# Designing a nanobody against ribosomal protein L31e

The target is 50S ribosomal protein L31e from Thermoprotei: MSGEIKVWRSKIAPTTRGAIFRAKRWFYATFFSKAPEDKREASKRNWTQLARKLVEETNKEGVSDKGGRVIIYYKDEDGVFTPIRAEVEVYVLEPIKTITVPFTEGSETSENISEVEAEIEEE

The starting nanobody, numbered sequentially along its chain, is: QVQLQESGGGLVQPGGSLRLSCAASGDVSIIDDVGWYRQSPGKQRELVATILGDGETNHVYSVKGRFTISRENAKNAWYLQMNSLKPEDTGVYYCHAQDVYFRESWGQGTQVTVSS

Modelled complex:
């Protein structure tokens, strides 16, 4: 519908920078990858302006490495991404506890445990 | 913009290993997607692996289980660990980055030669 305001909301990400990158992927999939060239270029100009403001303001606030969620209010104007505003929710994310769920009785007992190289070493 | 510099290429026997590095400089805080591409003589440059700004990785089937893309945030560096190398892995390997604005940067490439 003309004039309808839509909202896209990321999940909470480990970093606000990461939430902005998730917004980039959503923008690409929704307004860029399948759009005609003229609409694609108009949408890209608007995305660039929004992304610049997001990066600038989150850096200025010193929150780029903190947990966060990006919320984008926008219109779809005949296939053109038309942002109105964005919000960034900022969180301190801290572990509370580790719960051990044994598959076999006694499997929570300490043993010589070999780690899976790629998933642990890449932190 | 960012500048990318690859290193770690060389000559290796089949079954061997190499670790490629991609160091970024410039406005590195806005780099999102990084990928490794390779180009064999007379062929087009092809994707090998990607790592997204949120840490998600993808590898093409021909290298899955043998190559691992990774990232070291403190050094603004990305790596391609290449194990169990085959002659068909021979080529020039390029680091590619796309930033939050969809601007692209390429490194100069590093030669990998797998030959008995």
């Amino acid at each position: 519908m003309s004039g309808e305001i839509k909202v896209w909301r990321s999940k909470i990400a480990p970093t606000t920078r990461g939430a902005i990158f998730r917004a980039k992927r959503w923008f690409y999939a929704t307004f860029f990858s399948k759009a005609p060239e003229d609409k694609r270029e108009a949408s890209k100009r608007n995305w660039t302006q929004l992304a610049r403001k997001l990066v600038e303001e989150t850096n200025k606030e010193g929150v780029s490495d903190k947990g966060g969620r990006v919320i984008i209010y926008y219109k779809d104007e005949d296939g053109v991404f038309t942002p109105i505003r964005a919000e960034v929710e900022v969180y301190v994310l801290e572990p509370i506890k580790t719960i051990t769920v044994p598959f076999t009785e006694g499997s929570e007992t300490s043993e010589n445990i070999s780690e899976v190289e790629a998933e642990i070493e890449e932190e | 913009q960012v500048q990318l510099q690859e290193s770690g290429g060389g000559l290796v026997q089949p079954g061997g290993s190499l670790r490629l590095s991609c160091a970024a400089s410039g406005d590195v805080s806005i780099i999102d997607d990084v990928g490794w591409y390779r180009q064999s003589p007379g062929k087009q440059r092809e994707l090998v692996a990607t790592i997204l700004g949120d840490g998600e990785t993808n590898h093409v089937y021909s290298v899955k289980g043998r190559f691992t893309i990774s990232r070291e945030n403190a050094k603004n560096a990305w790596y391609l660990q290449m194990n169990s190398l085959k002659p068909e892995d021979t080529g020039v390997y390029y680091c590619h980055a796309q930033d939050v604005y969809f601007r692209e940067s390429w490194g100069q490439g590093t030669q990998v030669t797998v030959s008995s």

Every structure and outcome here comes from computation, not from an assay.

## CDR1 and CDR2 beside target F21

Would you expect I31L+G53L to help this binder engage the target? No, predicted engagement seems unaffected. Binder position 31 only grazes target F21 with either side chain. G53 also grazes F21, whereas L53 rests against both F21 and R17. Meanwhile binder D99 loses its backbone hydrogen bond to target K24. The extra contact brings no net gain, and the starting design remains the incumbent.

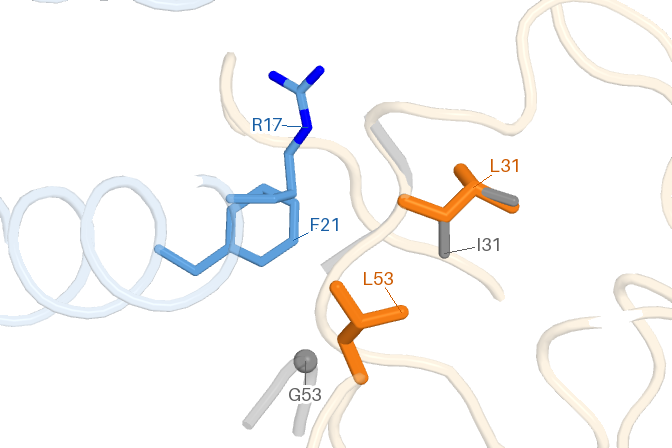
I31L+G53L near target R17 and F21, with old side chains in gray, new ones in orange and target residues in blue. The close-ups each come from a single predicted structure, whose polar contacts are dashed; the description keeps to bonds found in a majority of the models.

Does G53D alone strengthen how the binder holds onto the target? Yes, it is predicted to strengthen binding. The aspartate turns glycine's glancing contact in CDR2 into close contact with target F21, although binder D33 loses its salt bridge to target K24. This face is rich in arginine and lysine, so added negative charge plausibly suits it. G53D is carried forward.

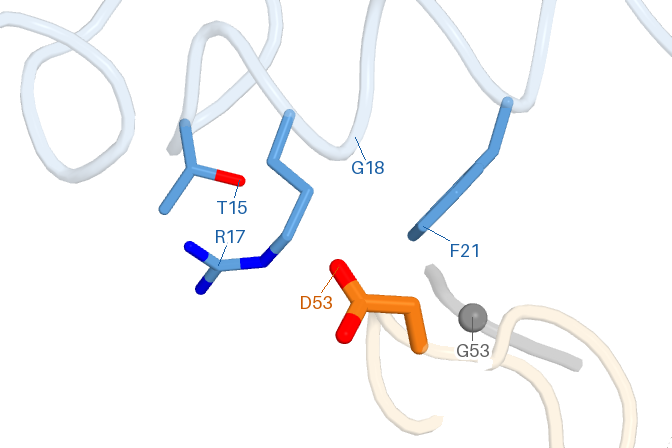
G53D beside target T15, R17, G18 and F21.

## The CDR3 loop

What does Y101A do to affinity for the target? It lowers predicted affinity sharply. Binder Y101 lies across target T48, A51 and R52, and with alanine there the complex cannot be modelled reliably. A methyl group presumably cannot cover the stretch of helix that the ring does.

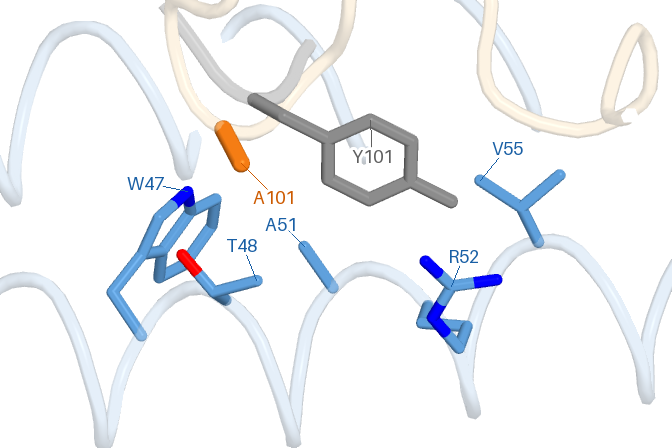
Y101A with target W47, T48, A51, R52 and V55.

Would D99L help the binder engage? No, it should hinder engagement severely. Binder D99 only brushes target K24 in the incumbent, yet leucine leaves no dependable binding arrangement. So little contact does not explain the loss; perhaps the aspartate helps shape CDR3.

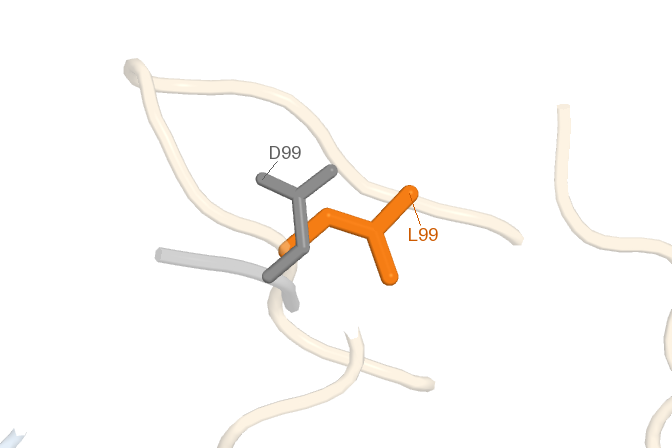
D99L, with the variant laid onto the incumbent's pose.

Does V100L tighten the binder's hold? No, modelled binding stays roughly where it was. Binder V100 sits against target F21 and makes a backbone hydrogen bond to W47. Leucine keeps both and also reaches the target's I20, K24, W47 and A51. This largely hydrophobic site seems to accept the longer chain without rewarding it, so valine stays.

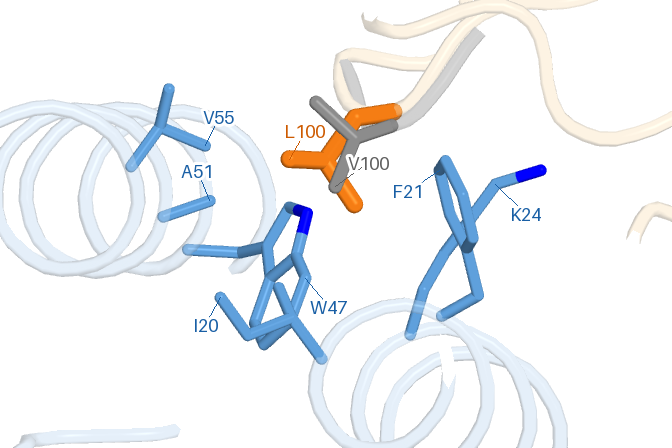
V100L among target I20, F21, K24, W47, A51 and V55.

Can you tell what F102Y does to affinity? Predicted affinity falls steeply. Binder F102 nestles among target K24, F27, Y28 and W47. Tyrosine keeps those neighbors and even adds a hydrogen bond to the backbone of K24, so the contacts alone do not explain the drop. One possibility is that burying a hydroxyl in this aromatic pocket costs more than the bond repays.

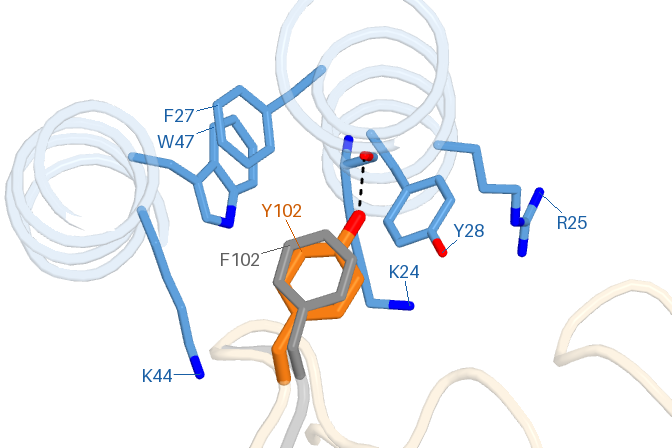
F102Y with target K24, F27, Y28 and W47.

## Around target K24 and R25

Would you expect L52T to improve engagement? No, it appears to make little difference in the prediction. Binder L52, in CDR2, leans on target R25, which the shorter threonine scarcely reaches. Binder D33 gains a salt bridge to that arginine, perhaps offsetting the lost contact. The incumbent keeps leucine.

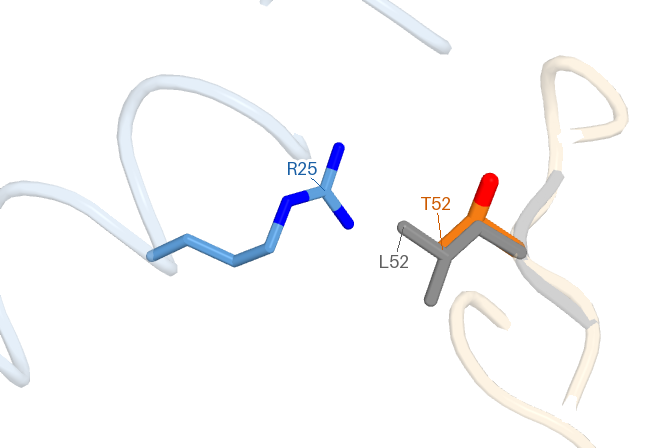
L52T beside target R25.

Does D32S strengthen the hold? Yes, computed binding gets stronger. Binder D32, in CDR1, touches target F21 and forms salt bridges with K24 and R25. Serine keeps the F21 contact, hydrogen bonds to K24 and makes a backbone hydrogen bond to R25, while neighboring binder D33 takes over the salt bridges to both. Adjacent aspartates may have been competing for the same partners, so that one acid beside a small polar residue works better. D32S joins G53D in the incumbent.

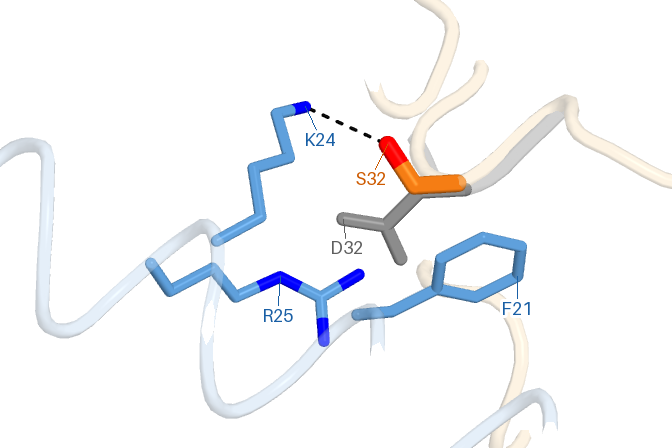
D32S with target F21, K24 and R25.

## CDR3 and CDR1 along the target's helices

What happens to affinity with V100F? It is predicted to drop a long way. Where binder V100 meets target F21 and W47, phenylalanine yields no trustworthy model of the complex. Since leucine is tolerated, the likely trouble is a ring too large and rigid for the space.

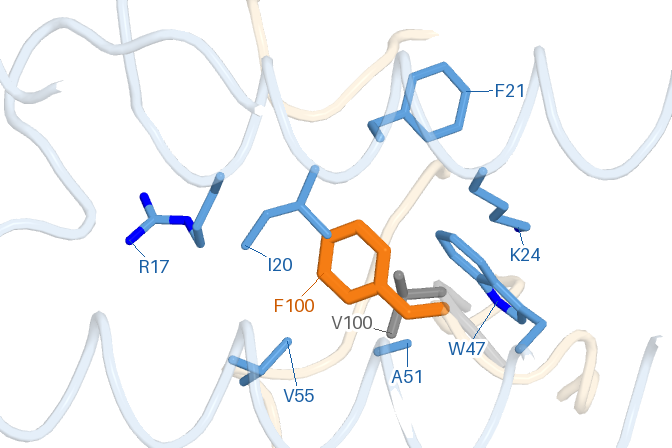
V100F with target I20, F21, K24, W47, A51 and V55.

Would I30L+Q98E help the binder engage the target? Yes, the pair should help. In CDR1, I30 only skims target F21 and V55, while L30 settles against V55. In CDR3, the hydrogen bond from Q98 to target K24 gives way to a salt bridge and close contact from E98. Binder S29 also gains a hydrogen bond to target R17. Better hydrophobic fit and charge pairing are both plausible causes, but neither change is tested alone. Both are carried forward.

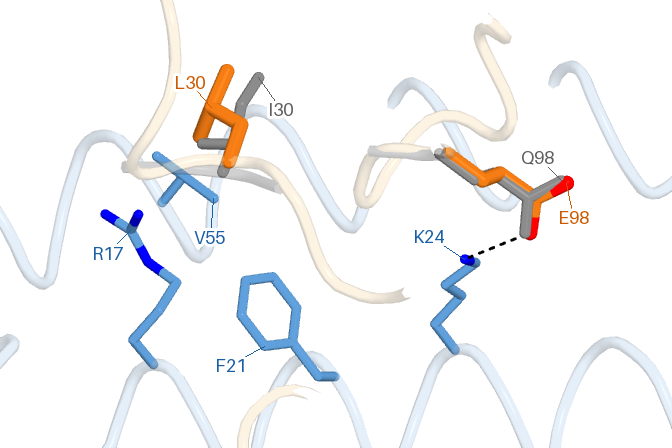
I30L+Q98E with target R17, F21, K24 and V55.

Does V100P make the binder hold on more firmly? No, predicted binding gets much weaker. Proline keeps valine's contact with target F21 and the backbone hydrogen bond to W47, and adds I20, but the binder sits differently. Binder S29 loses its hydrogen bonds to target R17, and S32 its bond to K24. New contacts, from binder D54 to target P14 and R22 and from binder K64 to target E119, do not compensate. Proline's constrained backbone may reshape CDR3 enough to unseat CDR1.

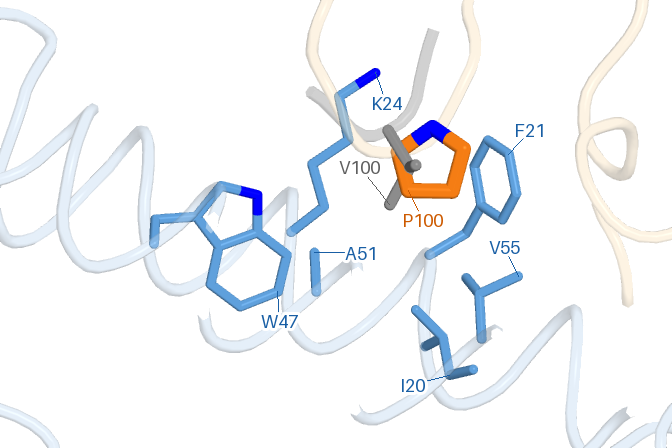
V100P among target I20, F21, K24, W47, A51 and V55.

What does I31F do to affinity? It lowers modelled affinity greatly. Both side chains merely graze target F21, so the damage seems indirect. Binder S29 loses its hydrogen bonds to target R17, and S32 its backbone bond to R25, although binder D54 gains salt bridges to target R22 and R25. Leucine was tolerated here alongside G53L, which suggests that the bulkier ring disturbs CDR1's shape.

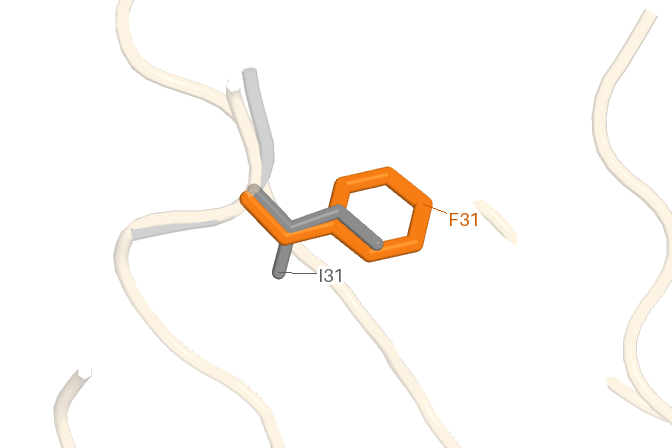
I31F in the binder's CDR1.

Would you expect F102M to aid engagement? No, computed engagement is about the same. Methionine keeps phenylalanine's contacts with target K24, F27, Y28 and W47 and reaches the target's F32 too. Elsewhere, binder S29 loses a hydrogen bond to target R17, and D99 its backbone bond to K24. Set beside the tyrosine result, this suggests the pocket needs a nonpolar occupant, aromatic or not. F102 stays.

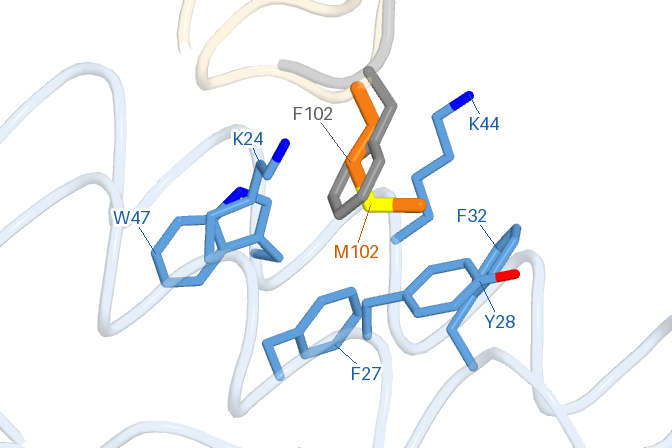
F102M among target K24, F27, Y28, F32 and W47.

Does E98W+V100S strengthen binding? No, binding is expected to be far weaker, and no reliable complex emerges. Tryptophan removes the charge that pairs binder E98 with target K24, and serine removes the hydrophobic side chain that V100 sets against target F21. Either change, or both, could be responsible.

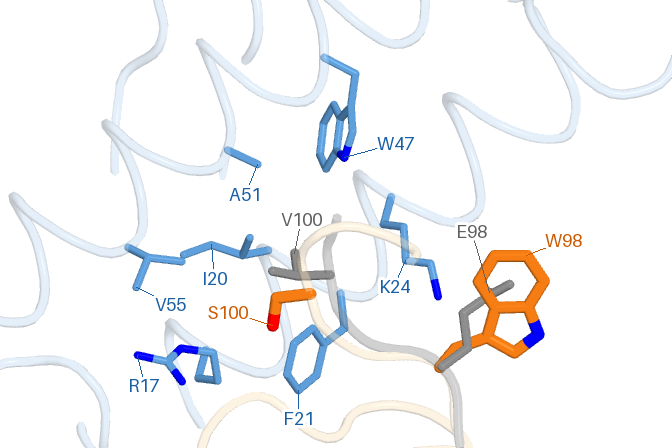
E98W+V100S laid onto the incumbent's pose, with target F21, K24, W47 and A51.

## The helix carrying target F21 and R25

Where does D53W take affinity? It leaves predicted affinity essentially unchanged. By now binder D53 both touches target F21 and forms a salt bridge with R25. Tryptophan instead spreads over the target's G18, F21, R22 and R25, and the binder repositions. Binder E56 gains a salt bridge to R25, while D33 loses its own and S32 loses its backbone bond there. Broader contact seems only to balance the lost polar pairings, so aspartate stays.

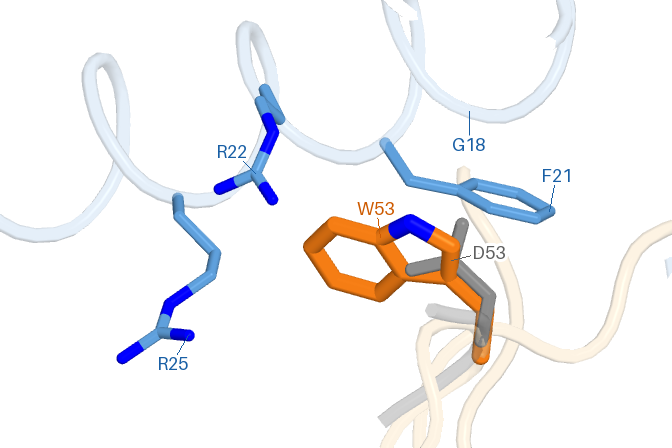
D53W with target G18, F21, R22 and R25.

Would S32Y help this binder engage the target? No, it should hinder engagement badly. Tyrosine lies against target R17 and F21 but gives up serine's hydrogen bonds to K24 and R25. The binder moves: S29 loses its bonds to target R17, and D53 its salt bridge to R25. New contacts from binder V100 to target A51 and binder F102 to target K44 do not make up for this. The ring probably overfills a spot suited to a small polar residue.

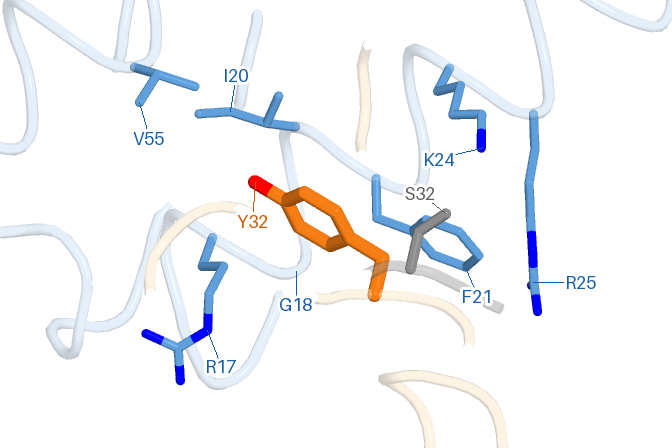
S32Y with target R17, F21, K24 and R25.

## What this target wants

The best design carries I30L+D32S+G53D+Q98E. It is predicted to bind far better than the start, and its interface is modelled with confidence.

Its sequence is: QVQLQESGGGLVQPGGSLRLSCAASGDVSLISDVGWYRQSPGKQRELVATILDDGETNHVYSVKGRFTISRENAKNAWYLQMNSLKPEDTGVYYCHAEDVYFRESWGQGTQVTVSS

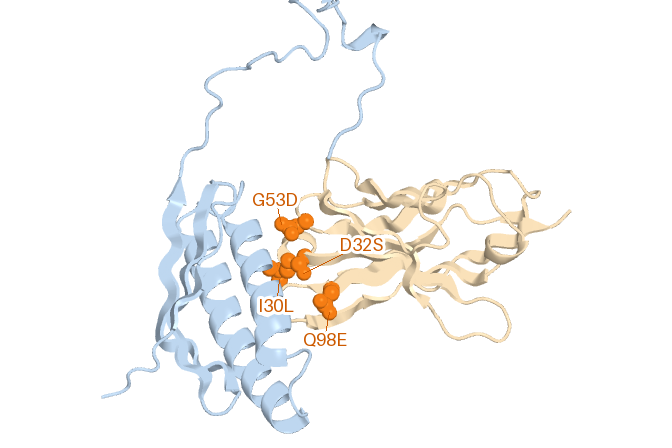
The final complex, with the target in pale blue, the binder in pale orange and side chains that differ from the start as orange spheres.

The predictions favor a CDR3 that covers the target's hydrophobic surface with well-matched side chains. Binder position 100 wants valine or leucine against target F21, position 101 its tyrosine across target T48, A51 and R52, and position 102 phenylalanine or methionine beside target F27, Y28 and W47. D99 is worth keeping despite its modest contact.

Around that core, they favor well-placed acids: binder D33, D53 and E98 pair with target K24 and R25, while position 32 does better as serine than as aspartate. Binder S29 hydrogen bonds to target R17 and L30 meets target V55, though L30 and E98 are supported only as a pair.

They argue against aromatic rings at binder positions 31, 32 and 100, leucine at 99, proline at 100, alanine at 101 and tyrosine at 102. Extra contact alone, as with V100L or D53W, brings no predicted gain.